The target was NADH-cytochrome b5 reductase 3.

Target sequence: MQRLPAAVLSGLGEFAIRPEKKAEPVTKKVKYVGMIAGGTGITPMLQIIRAIIKDKDDPTICQLLFANQTEKDILLRSELEEIQVQNPSRFKCWYTLDRAPENWDYSEGFVNQEMIRDHLPPPQNDVLILMCGPPPMIQYACIPNLDKLGYTKDMRFSF

Starting nanobody: QVQLQESGGGLVQPGGSLRLSCAASGRTSSGHAMGWFRQAPGKGREFVASINRPLSITDYTDSVKGRFTISRDNAKNTMYLQMNNLKPEDTATYYCARLRRYLAFPSEEYVDHWGQGTQVTVSS

This is the structural model for those sequences.
């Protein structure tokens, strides 16, 4: 069995990343973590968010763009909102829905260039963008728009 | 197009209070945060406070936490900064701002619209 691609937080903004199957792990130290999650892809993201927030010495800043079909599909929304309220300088969360309700204050539609630009850390050497969700979202929405915005391959990882 | 107009600055003694207002006109977006920056003579503009739109989540620079309160009135399209227990080091020009990027780390480089500024002077 070959080792699969992985991104594991080791603390204080340091990630151990195996970017490709069989690749040697590399360490990346970041100040900012951007996250694009779809549906159940929130689970590894929230694990990382909780670990960062729990560690008072970890200065890492997290920003999440969370895509779902409808408002009722937003998993763990109450916890995400509580974390934002209690840690506004360290965590923010933005939503987009395929089908938004009336008077929706967040975004509607597929992840696009404007959503990434406005709600995730800009491309720079101390940024890591994590992606987890439906393969079509990652392949056709996330990656093309990250490319257009200037995120290089070493700035991003898909679970 | 957004236009921002500050008011409420002035001269106040240490320990005093002021309330700044920022009236916004033109189109606004729920994806943007609004905030206050300040600039003391000879220094760059620094972040003071921000408020987002969907949850009214507030953020403050450490030196003003517990003393300043940001709020908004959506019906009047107006943002406020209540400044209590003012200190001489709070003396600055205060700018209302709209941040193009709704980020957890507000920076003046992400501001896409500035107000004209209002002077706050804290002196005995």
């Amino acid at each position: 069995m070959q080792r699969l691609p992985a991104a594991v937080l080791s603390g204080l903004g340091e990630f151990a990343i195996r970017p490709e199957k069989k690749a040697e792990p590399v360490t990346k130290k970041v100040k900012y973590v951007g996250m694009i999650a779809g549906g159940t892809g929130i689970t590894p993201m929230l694990q990382i968010i909780r670990a960062i927030i729990k560690d008072k010495d970890d200065p890492t800043i997290c920003q999440l763009l969370f895509a779902n079909q409808t408002e009722k599909d937003i998993l763990l929304r109450s916890e995400l909102e509580e974390i934002q309220v209690q840690n506004p300088s360290r965590f923010k969360c933005w939503y987009t829905l395929d089908r938004a309700p009336e008077n929706w204050d967040y975004s509607e539609g597929f992840v696009n260039q404007e959503m990434i630009r406005d709600h995730l850390p800009p491309p720079q050497n101390d940024v890591l963008i994590l992606m987890c969700g439906p393969p079509p979202m990652i392949q056709y929405a996330c990656i093309p728009n990250l490319d257009k915005l200037g995120y290089t391959k070493d700035m991003r990882f898909s679970f | 197009q957004v236009q921002l107009q500050e008011s409420g600055g002035g001269l106040v003694q240490p320990g005093g209070s002021l309330r700044l207002s920022c009236a916004a006109s033109g189109r606004t977006s729920s994806g943007h945060a609004m905030g206050w920056f300040r600039q003391a003579p000879g220094k760059g503009r620094e972040f003071v406070a921000s408020i987002n739109r969907p949850l009214s989540i507030t953020d403050y620079t450490d030196s003003v936490k517990g003393r300043f309160t940001i709020s908004r009135d959506n019906a009047k399209n107006t943002m406020y900064l209540q400044m209590n227990n003012l200190k001489p080091e709070d003396t600055a020009t205060y700018y209302c701002a709209r941040l193009r990027r709704y980020l957890a780390f507000p920076s003046e480089e992400y501001v896409d619209h500035w107000g004209q500024g209002t002077q706050v002077t804290v002196s005995s």

Nothing here was measured in an experiment; structures and binding effects alike were computed predictions.

The first mutant, P54I/F105G (numbered sequentially along the chain), was computed to be strongly unfavorable relative to its parent, the starting nanobody. In the parent, Pro54 of CDR2 rested against the target's Trp94, Asp105 and Tyr106, while Phe105 of CDR3 lay against the target's Tyr32 and Ile61. The mutant could not be placed reliably on the target. Giving up a rigid proline and a whole aromatic side chain may have loosened both loops, though their separate costs were unknown. The parent was kept.

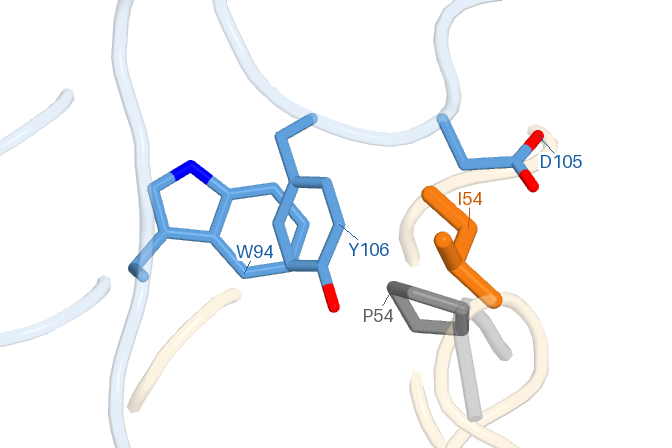
P54I is overlaid on the parent's pose near target Trp94, Asp105 and Tyr106, with the old side chain in gray, the new one in orange and target residues in blue. Dashes in these pictures mark polar contacts in a single prediction; the text counts only contacts that most of the models share.

With I57P/Y110M, predicted binding was greatly reduced. The binder's Ile57, in CDR2, had leaned on Gln84 and Val85 in a target helix, whereas Tyr110, in CDR3, only grazed the target's Pro122. No dependable binding geometry emerged for the mutant. Proline restricts the backbone and removes an amide hydrogen, so it may have distorted CDR2, but losing the tyrosine could also have mattered.

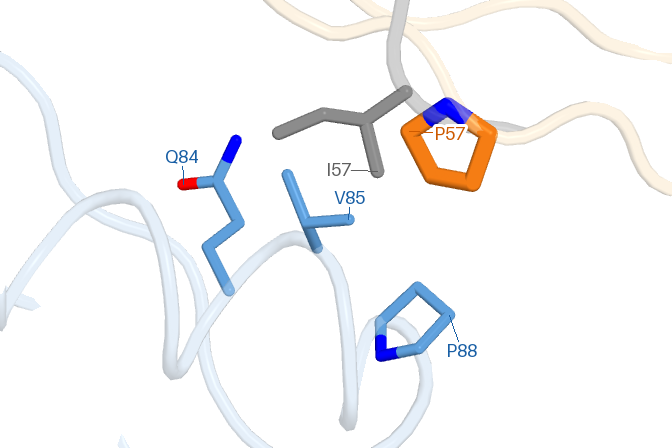
I57P is shown beside target Gln84, Val85 and Pro88.

L55K/Y110L was far inferior to the parent by the score. Leu55 of CDR2 had been in contact with the target's Glu81, so a lysine there might seem to offer a salt bridge. The modelled complex, however, was too uncertain to show one. The site may prefer leucine's branched hydrocarbon to a flexible charged chain, or replacing the binder's Tyr110 may have cost more than its faint contact suggested.

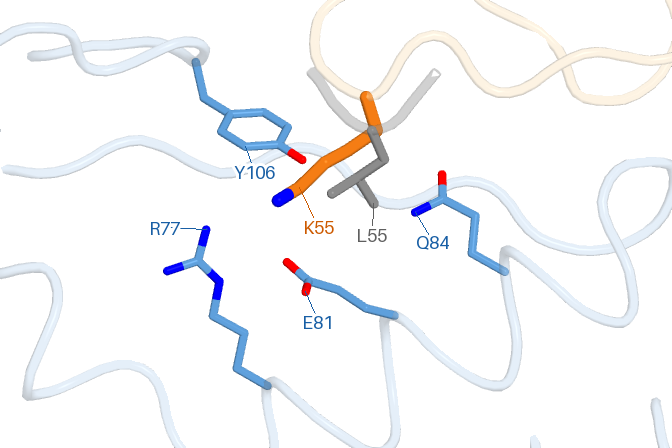
L55K is shown among target Arg77, Glu81, Gln84 and Tyr106.

P54A/Y110F was expected to reduce affinity sharply. On paper these were mild mutations: alanine is small, and phenylalanine lacks only tyrosine's hydroxyl. Yet the mutant had no convincing placement on the target. One reading was that the binder's Pro54 ring both shaped CDR2 and fitted against the target's Trp94 and Tyr106, a job that neither alanine nor isoleucine could take over. A role for the missing hydroxyl could not be excluded.

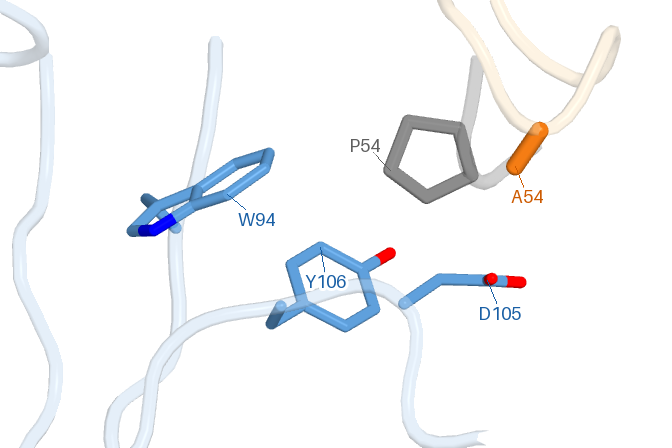
P54A is overlaid on the parent's pose next to target Trp94, Asp105 and Tyr106.

P54I/Y102F was computed to be highly unfavorable. In the parent, Tyr102 of CDR3 sat against the target's Lys92 and Trp94, and its backbone formed hydrogen bonds with the target's Gln63 and the backbone of Asp118. Phenylalanine could in principle preserve all of that, which cast suspicion on the repeated loss of the binder's Pro54. Without a trustworthy model of the mutant complex, this remained an inference.

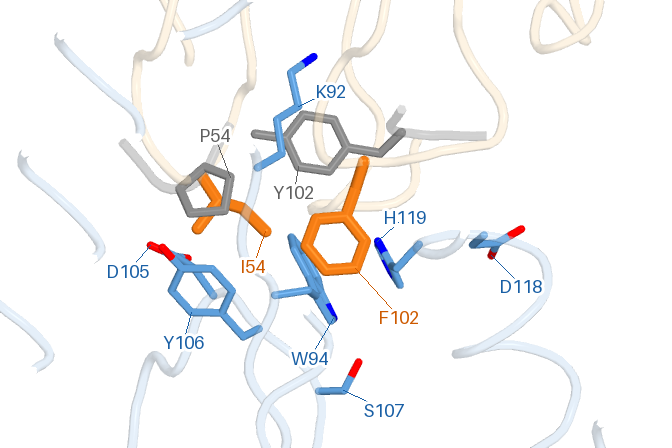
P54I/Y102F is superimposed on the parent's pose, with target residues including Lys92, Trp94, Tyr106 and Asp118.

For R101Y/A104Y, both in CDR3, predicted binding was severely reduced. The binder's Arg101 had lain along the target's Arg117 and hydrogen-bonded to its backbone, while Ala104 nestled against the target's Ser89 and Lys92. How the mutant would sit was unresolved. Tyrosine may have been too bulky for the alanine's place, or a poor substitute for arginine's long reach and hydrogen-bond donors.

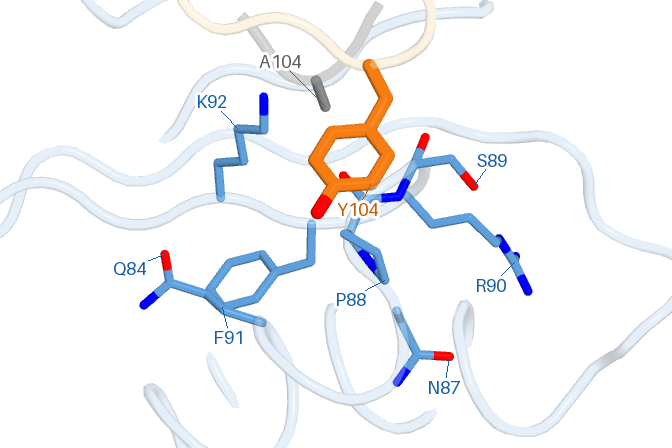
A104Y is overlaid on the parent's pose near target Pro88, Ser89, Arg90, Phe91 and Lys92.

N52F/L99F was expected to enhance affinity. Asn52 of CDR2 had made no lasting contact, but Phe52 reached the target's Lys92 and Trp94. An aromatic ring suits such a surface, since it can lie against both an indole and the hydrocarbon stem of a lysine. The binder's Ala104 also picked up the target's Phe91. Position 99, in CDR3, had no persistent target contact before or after, so Phe52 offered the more direct explanation, although Phe99 might have helped shape the loop. This mutant became the parent.

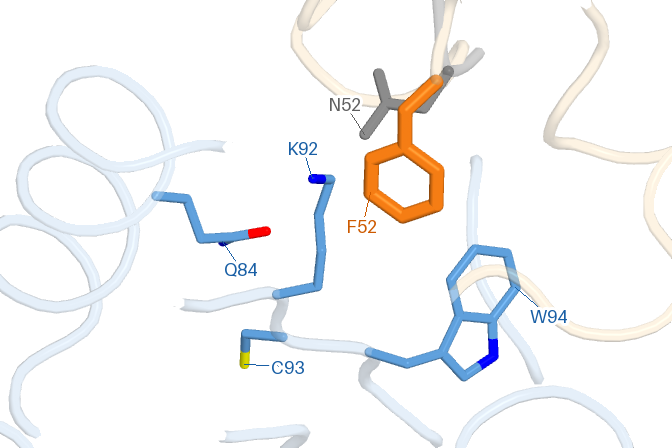
N52F is shown with target Gln84, Lys92, Cys93 and Trp94.

R53K/R101S was far inferior by the score to this new parent. Arg53 of CDR2 had only brushed the target's Asp105, but the binder's Arg101 had hydrogen-bonded to the backbone of target Arg117 and Leu120 and touched Pro122. The mutant gave no reliable complex. Lysine kept the positive charge at position 53, whereas serine was probably too short to reach the target backbone from position 101.

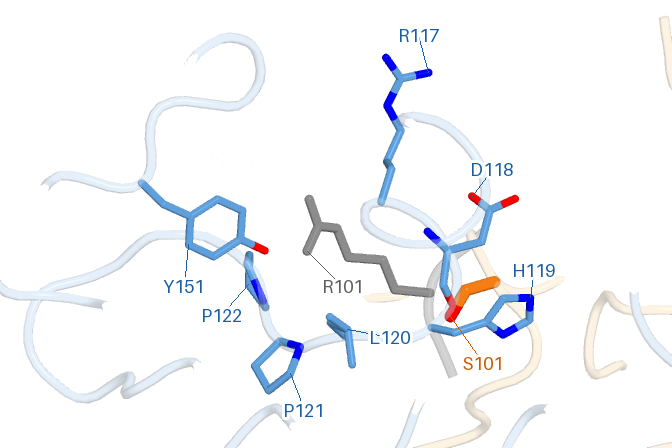
R101S is superimposed on the parent's pose near target Arg117, Asp118, Leu120 and Pro122.

With I57T/D59E, both in CDR2, predicted binding was improved. The binder's Asp59 had scarcely reached the target's Ser89; Glu59, longer by a methylene, lay against the target's Pro88 and formed a salt bridge with Lys92. At binder position 57, threonine met the target's Val85 where isoleucine had met Gln84. Elsewhere, the binder's Leu55 gained target Gln84 and its Leu103 backbone hydrogen-bonded to target Lys92, while Ala104 lost target Phe91. Glutamate's reach plausibly helped, but could not be separated from the threonine's effect. Both mutations were carried forward.

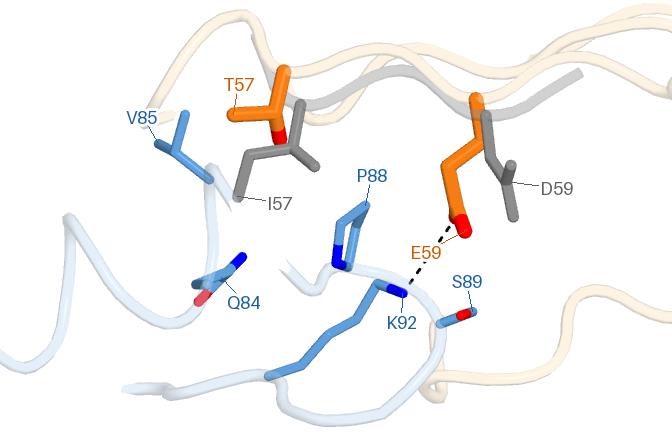
I57T/D59E is shown with target Gln84, Val85, Pro88, Ser89 and Lys92.

H32F/L55M was computed to be unfavorable. In CDR1, Phe32 kept histidine's contact with the target's Trp94 and added Asp118 and His119. In CDR2, Met55 held on to the target's Glu81 but lost Gln84. Its neighbors also changed partners, Thr57 from target Val85 to Pro88 and Glu59 from target Pro88 to Ser89. The broader contact in CDR1 may thus have come with a poorer seating of CDR2.

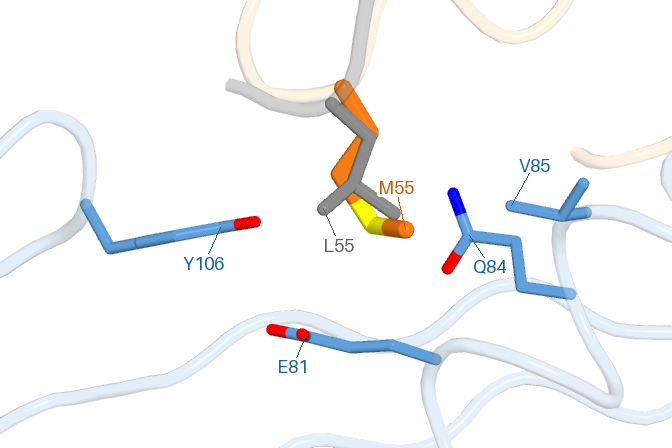
L55M is shown beside target Glu81, Gln84, Val85 and Tyr106.

F52I/F105L was expected to reduce affinity greatly. In the parent, the binder's Phe52 lay against the target's Trp94 and Tyr106, and its Phe105 against the target's Tyr32 and Ile61. Both replacements were still hydrophobic, yet the mutant's position on the target became uncertain. This suggested that at least one of these aromatic patches called for a broad, flat ring.

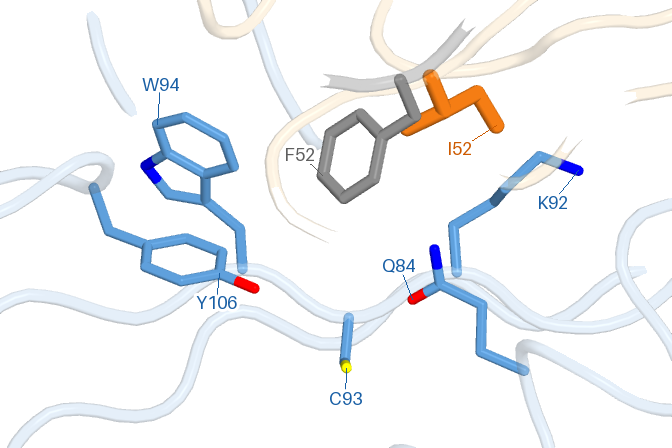
F52I is shown with target Gln84, Lys92, Trp94 and Tyr106.

H32P/P106I was superior to the parent by the score. Like the histidine before it, the binder's Pro32 touched the target's Trp94, and it also reached His119. The binder's Pro54 regained target Trp94, although Leu55 lost target Gln84. Position 106, in CDR3, made no stable contact as either proline or isoleucine. Because Phe32 had also reached the target's His119, that contact alone was an unlikely explanation; proline's compact shape, or an indirect effect of Ile106, may have counted. The mutant became the parent.

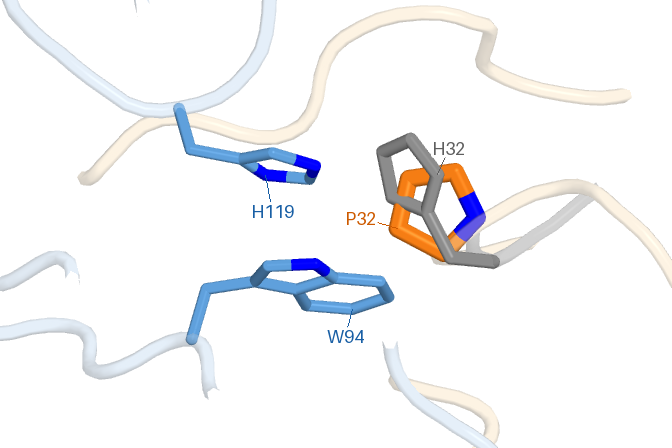
H32P is shown next to target Trp94 and His119.

With E59L/F105Y, predicted binding was essentially unchanged. The binder's Leu59 gave up the salt bridge to the target's Lys92, but kept Pro88 and added Ser89. Tyr105 rested on the target's Tyr32 as phenylalanine had, and the binder's Leu55 recovered target Gln84. The salt bridge therefore seemed replaceable, perhaps because other contacts made up for it. The parent was retained.

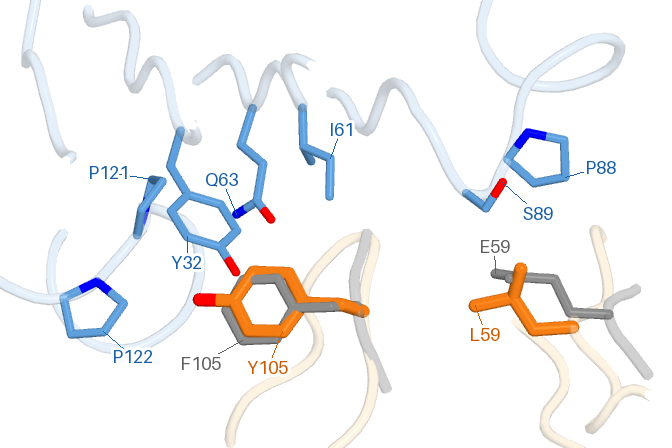
E59L/F105Y is shown with target residues including Tyr32, Ile61, Pro88 and Ser89.

F52I/Y102W was computed to be very unfavorable. The parent's Phe52 spanned the target's Gln84, Trp94 and Tyr106, and its Tyr102 leaned on the target's Lys92. No well-defined complex was obtained for the mutant. A second setback involving Ile52 fitted a preference for a ring there, though the larger tryptophan could also have crowded CDR3 against the target.

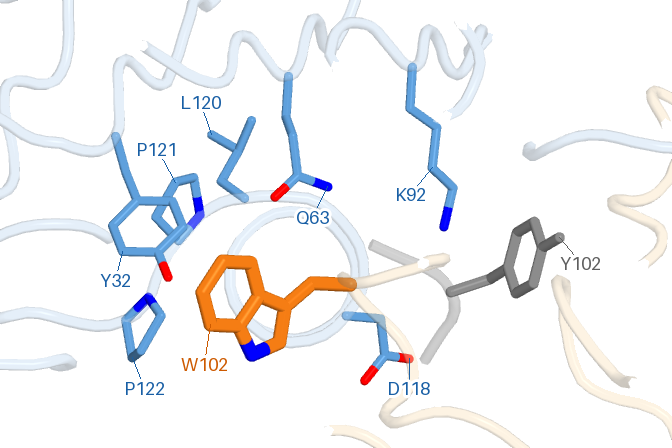
Y102W is shown among target residues including Tyr32, Gln63, Lys92 and Asp118.

R53Y/F105V was inferior by the score. In this parent, the binder's Arg53 engaged the target's Asp105 closely, with a salt bridge to its side chain and a hydrogen bond to its backbone. Uncharged Tyr53 merely skimmed it. The binder's Val105 made only glancing contact with target Tyr32 and Ile61, where phenylalanine had lain against Tyr32, and Pro54 lost target Trp94. Both sites lost interactions, so either mutation could have been responsible.

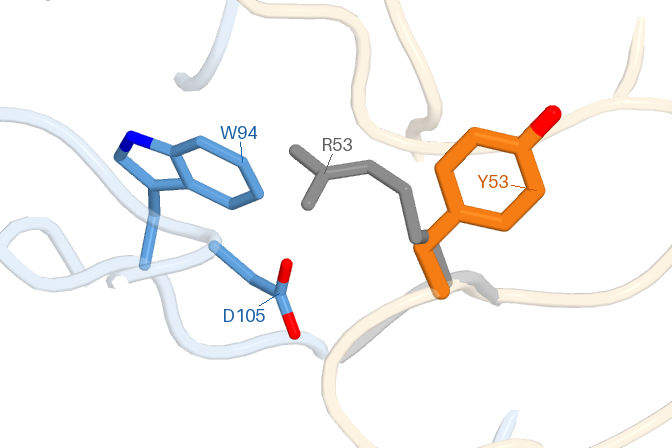
R53Y is shown beside target Trp94 and Asp105.

For T57V/R101L, predicted binding was greatly reduced. The binder's Val57 settled against target Val85 and Pro88, where threonine had only grazed Val85, and Leu55 gained target Gln84. The binder's Leu101 met target His119 and Pro122, but lacked arginine's hydrogen bond to the Arg117 backbone and its contact with Asp118. The added nonpolar contact apparently could not replace that polar anchor, a reading consistent with the tyrosine and serine mutants at position 101.

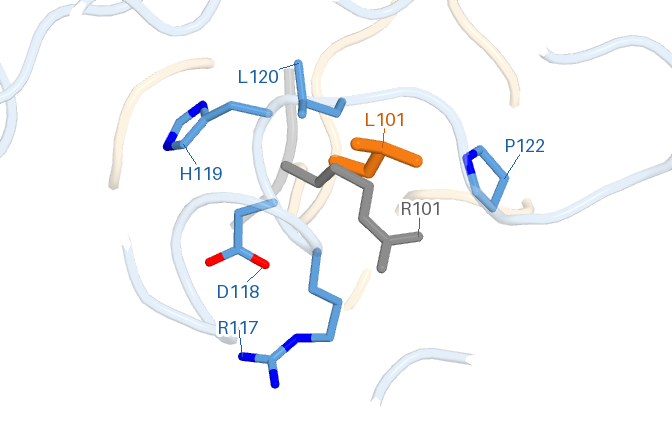
R101L is shown with target Arg117, Asp118, His119, Leu120 and Pro122.

L55G/E59D was expected to reduce affinity by a wide margin. With no side chain, the binder's Gly55 lost hold of the target's Glu81. The shorter Asp59 still touched the target's Pro88 but no longer paired with Lys92. The binder's Thr57 gained a hydrogen bond to target Gln84, while Arg53 lost its bond to the backbone of target Asp105. Trimming both side chains, with glycine's added flexibility, may have loosened CDR2 as a whole.

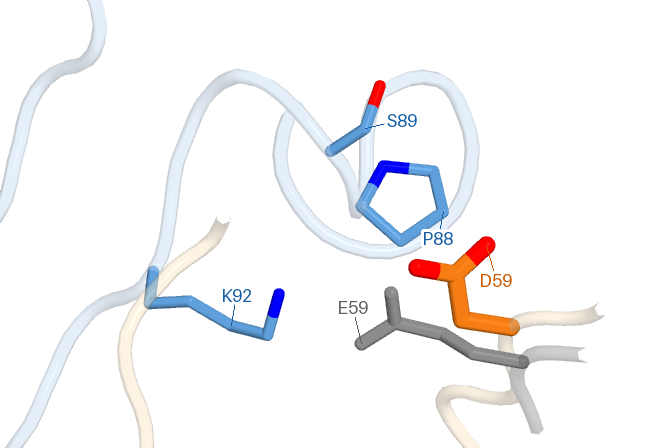
E59D is shown near target Pro88, Ser89 and Lys92.

The best design overall carried H32P/N52F/I57T/D59E/L99F/P106I. It was far superior to the starting nanobody by the score, and its interface was predicted with confidence.

Final nanobody: QVQLQESGGGLVQPGGSLRLSCAASGRTSSGPAMGWFRQAPGKGREFVASIFRPLSTTEYTDSVKGRFTISRDNAKNTMYLQMNNLKPEDTATYYCARFRRYLAFISEEYVDHWGQGTQVTVSS

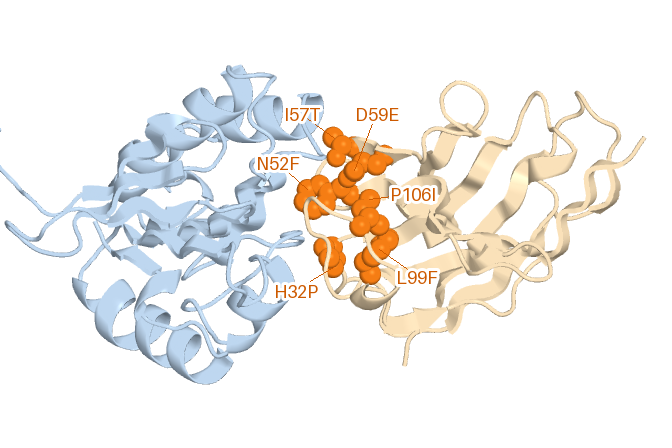
The whole final complex is shown with the target in pale blue, the binder in pale orange and the side chains that differ from the start as orange spheres.

Because the mutations came in pairs, the preferences at single positions remained inferences. Around the target's Trp94, the predictions favored a cluster of binder rings: compact Pro32, aromatic Phe52 and rigid Pro54. Along the rest of CDR2, they favored Arg53 paired with target Asp105, Leu55 against target Glu81, and a side chain at position 59 that lay on target Pro88. Glutamate there added a salt bridge to target Lys92, though leucine was tolerated alongside F105Y. In CDR3, they favored Arg101 hydrogen-bonding to the backbone of target Arg117, and an aromatic ring at position 105 against target Tyr32. Between these, the binder's Tyr102, Leu103 and small Ala104 held the target's Lys92 and Gln63 through close contact and backbone hydrogen bonds. The binder's Thr57, Phe99 and Ile106 were carried along without a clear contact role.

The predictions disfavored mutants that replaced the binder's Pro54, Leu55 or either anchoring arginine, removed the aromatic ring at 52 or 105, enlarged 102 or 104, or put proline at 57. Every mutant that altered the binder's Tyr110 also fared badly, which its slight contact did not explain. On the whole, they favored extending or reshaping side chains near the target's Trp94 and Lys92 while leaving the existing anchors in place.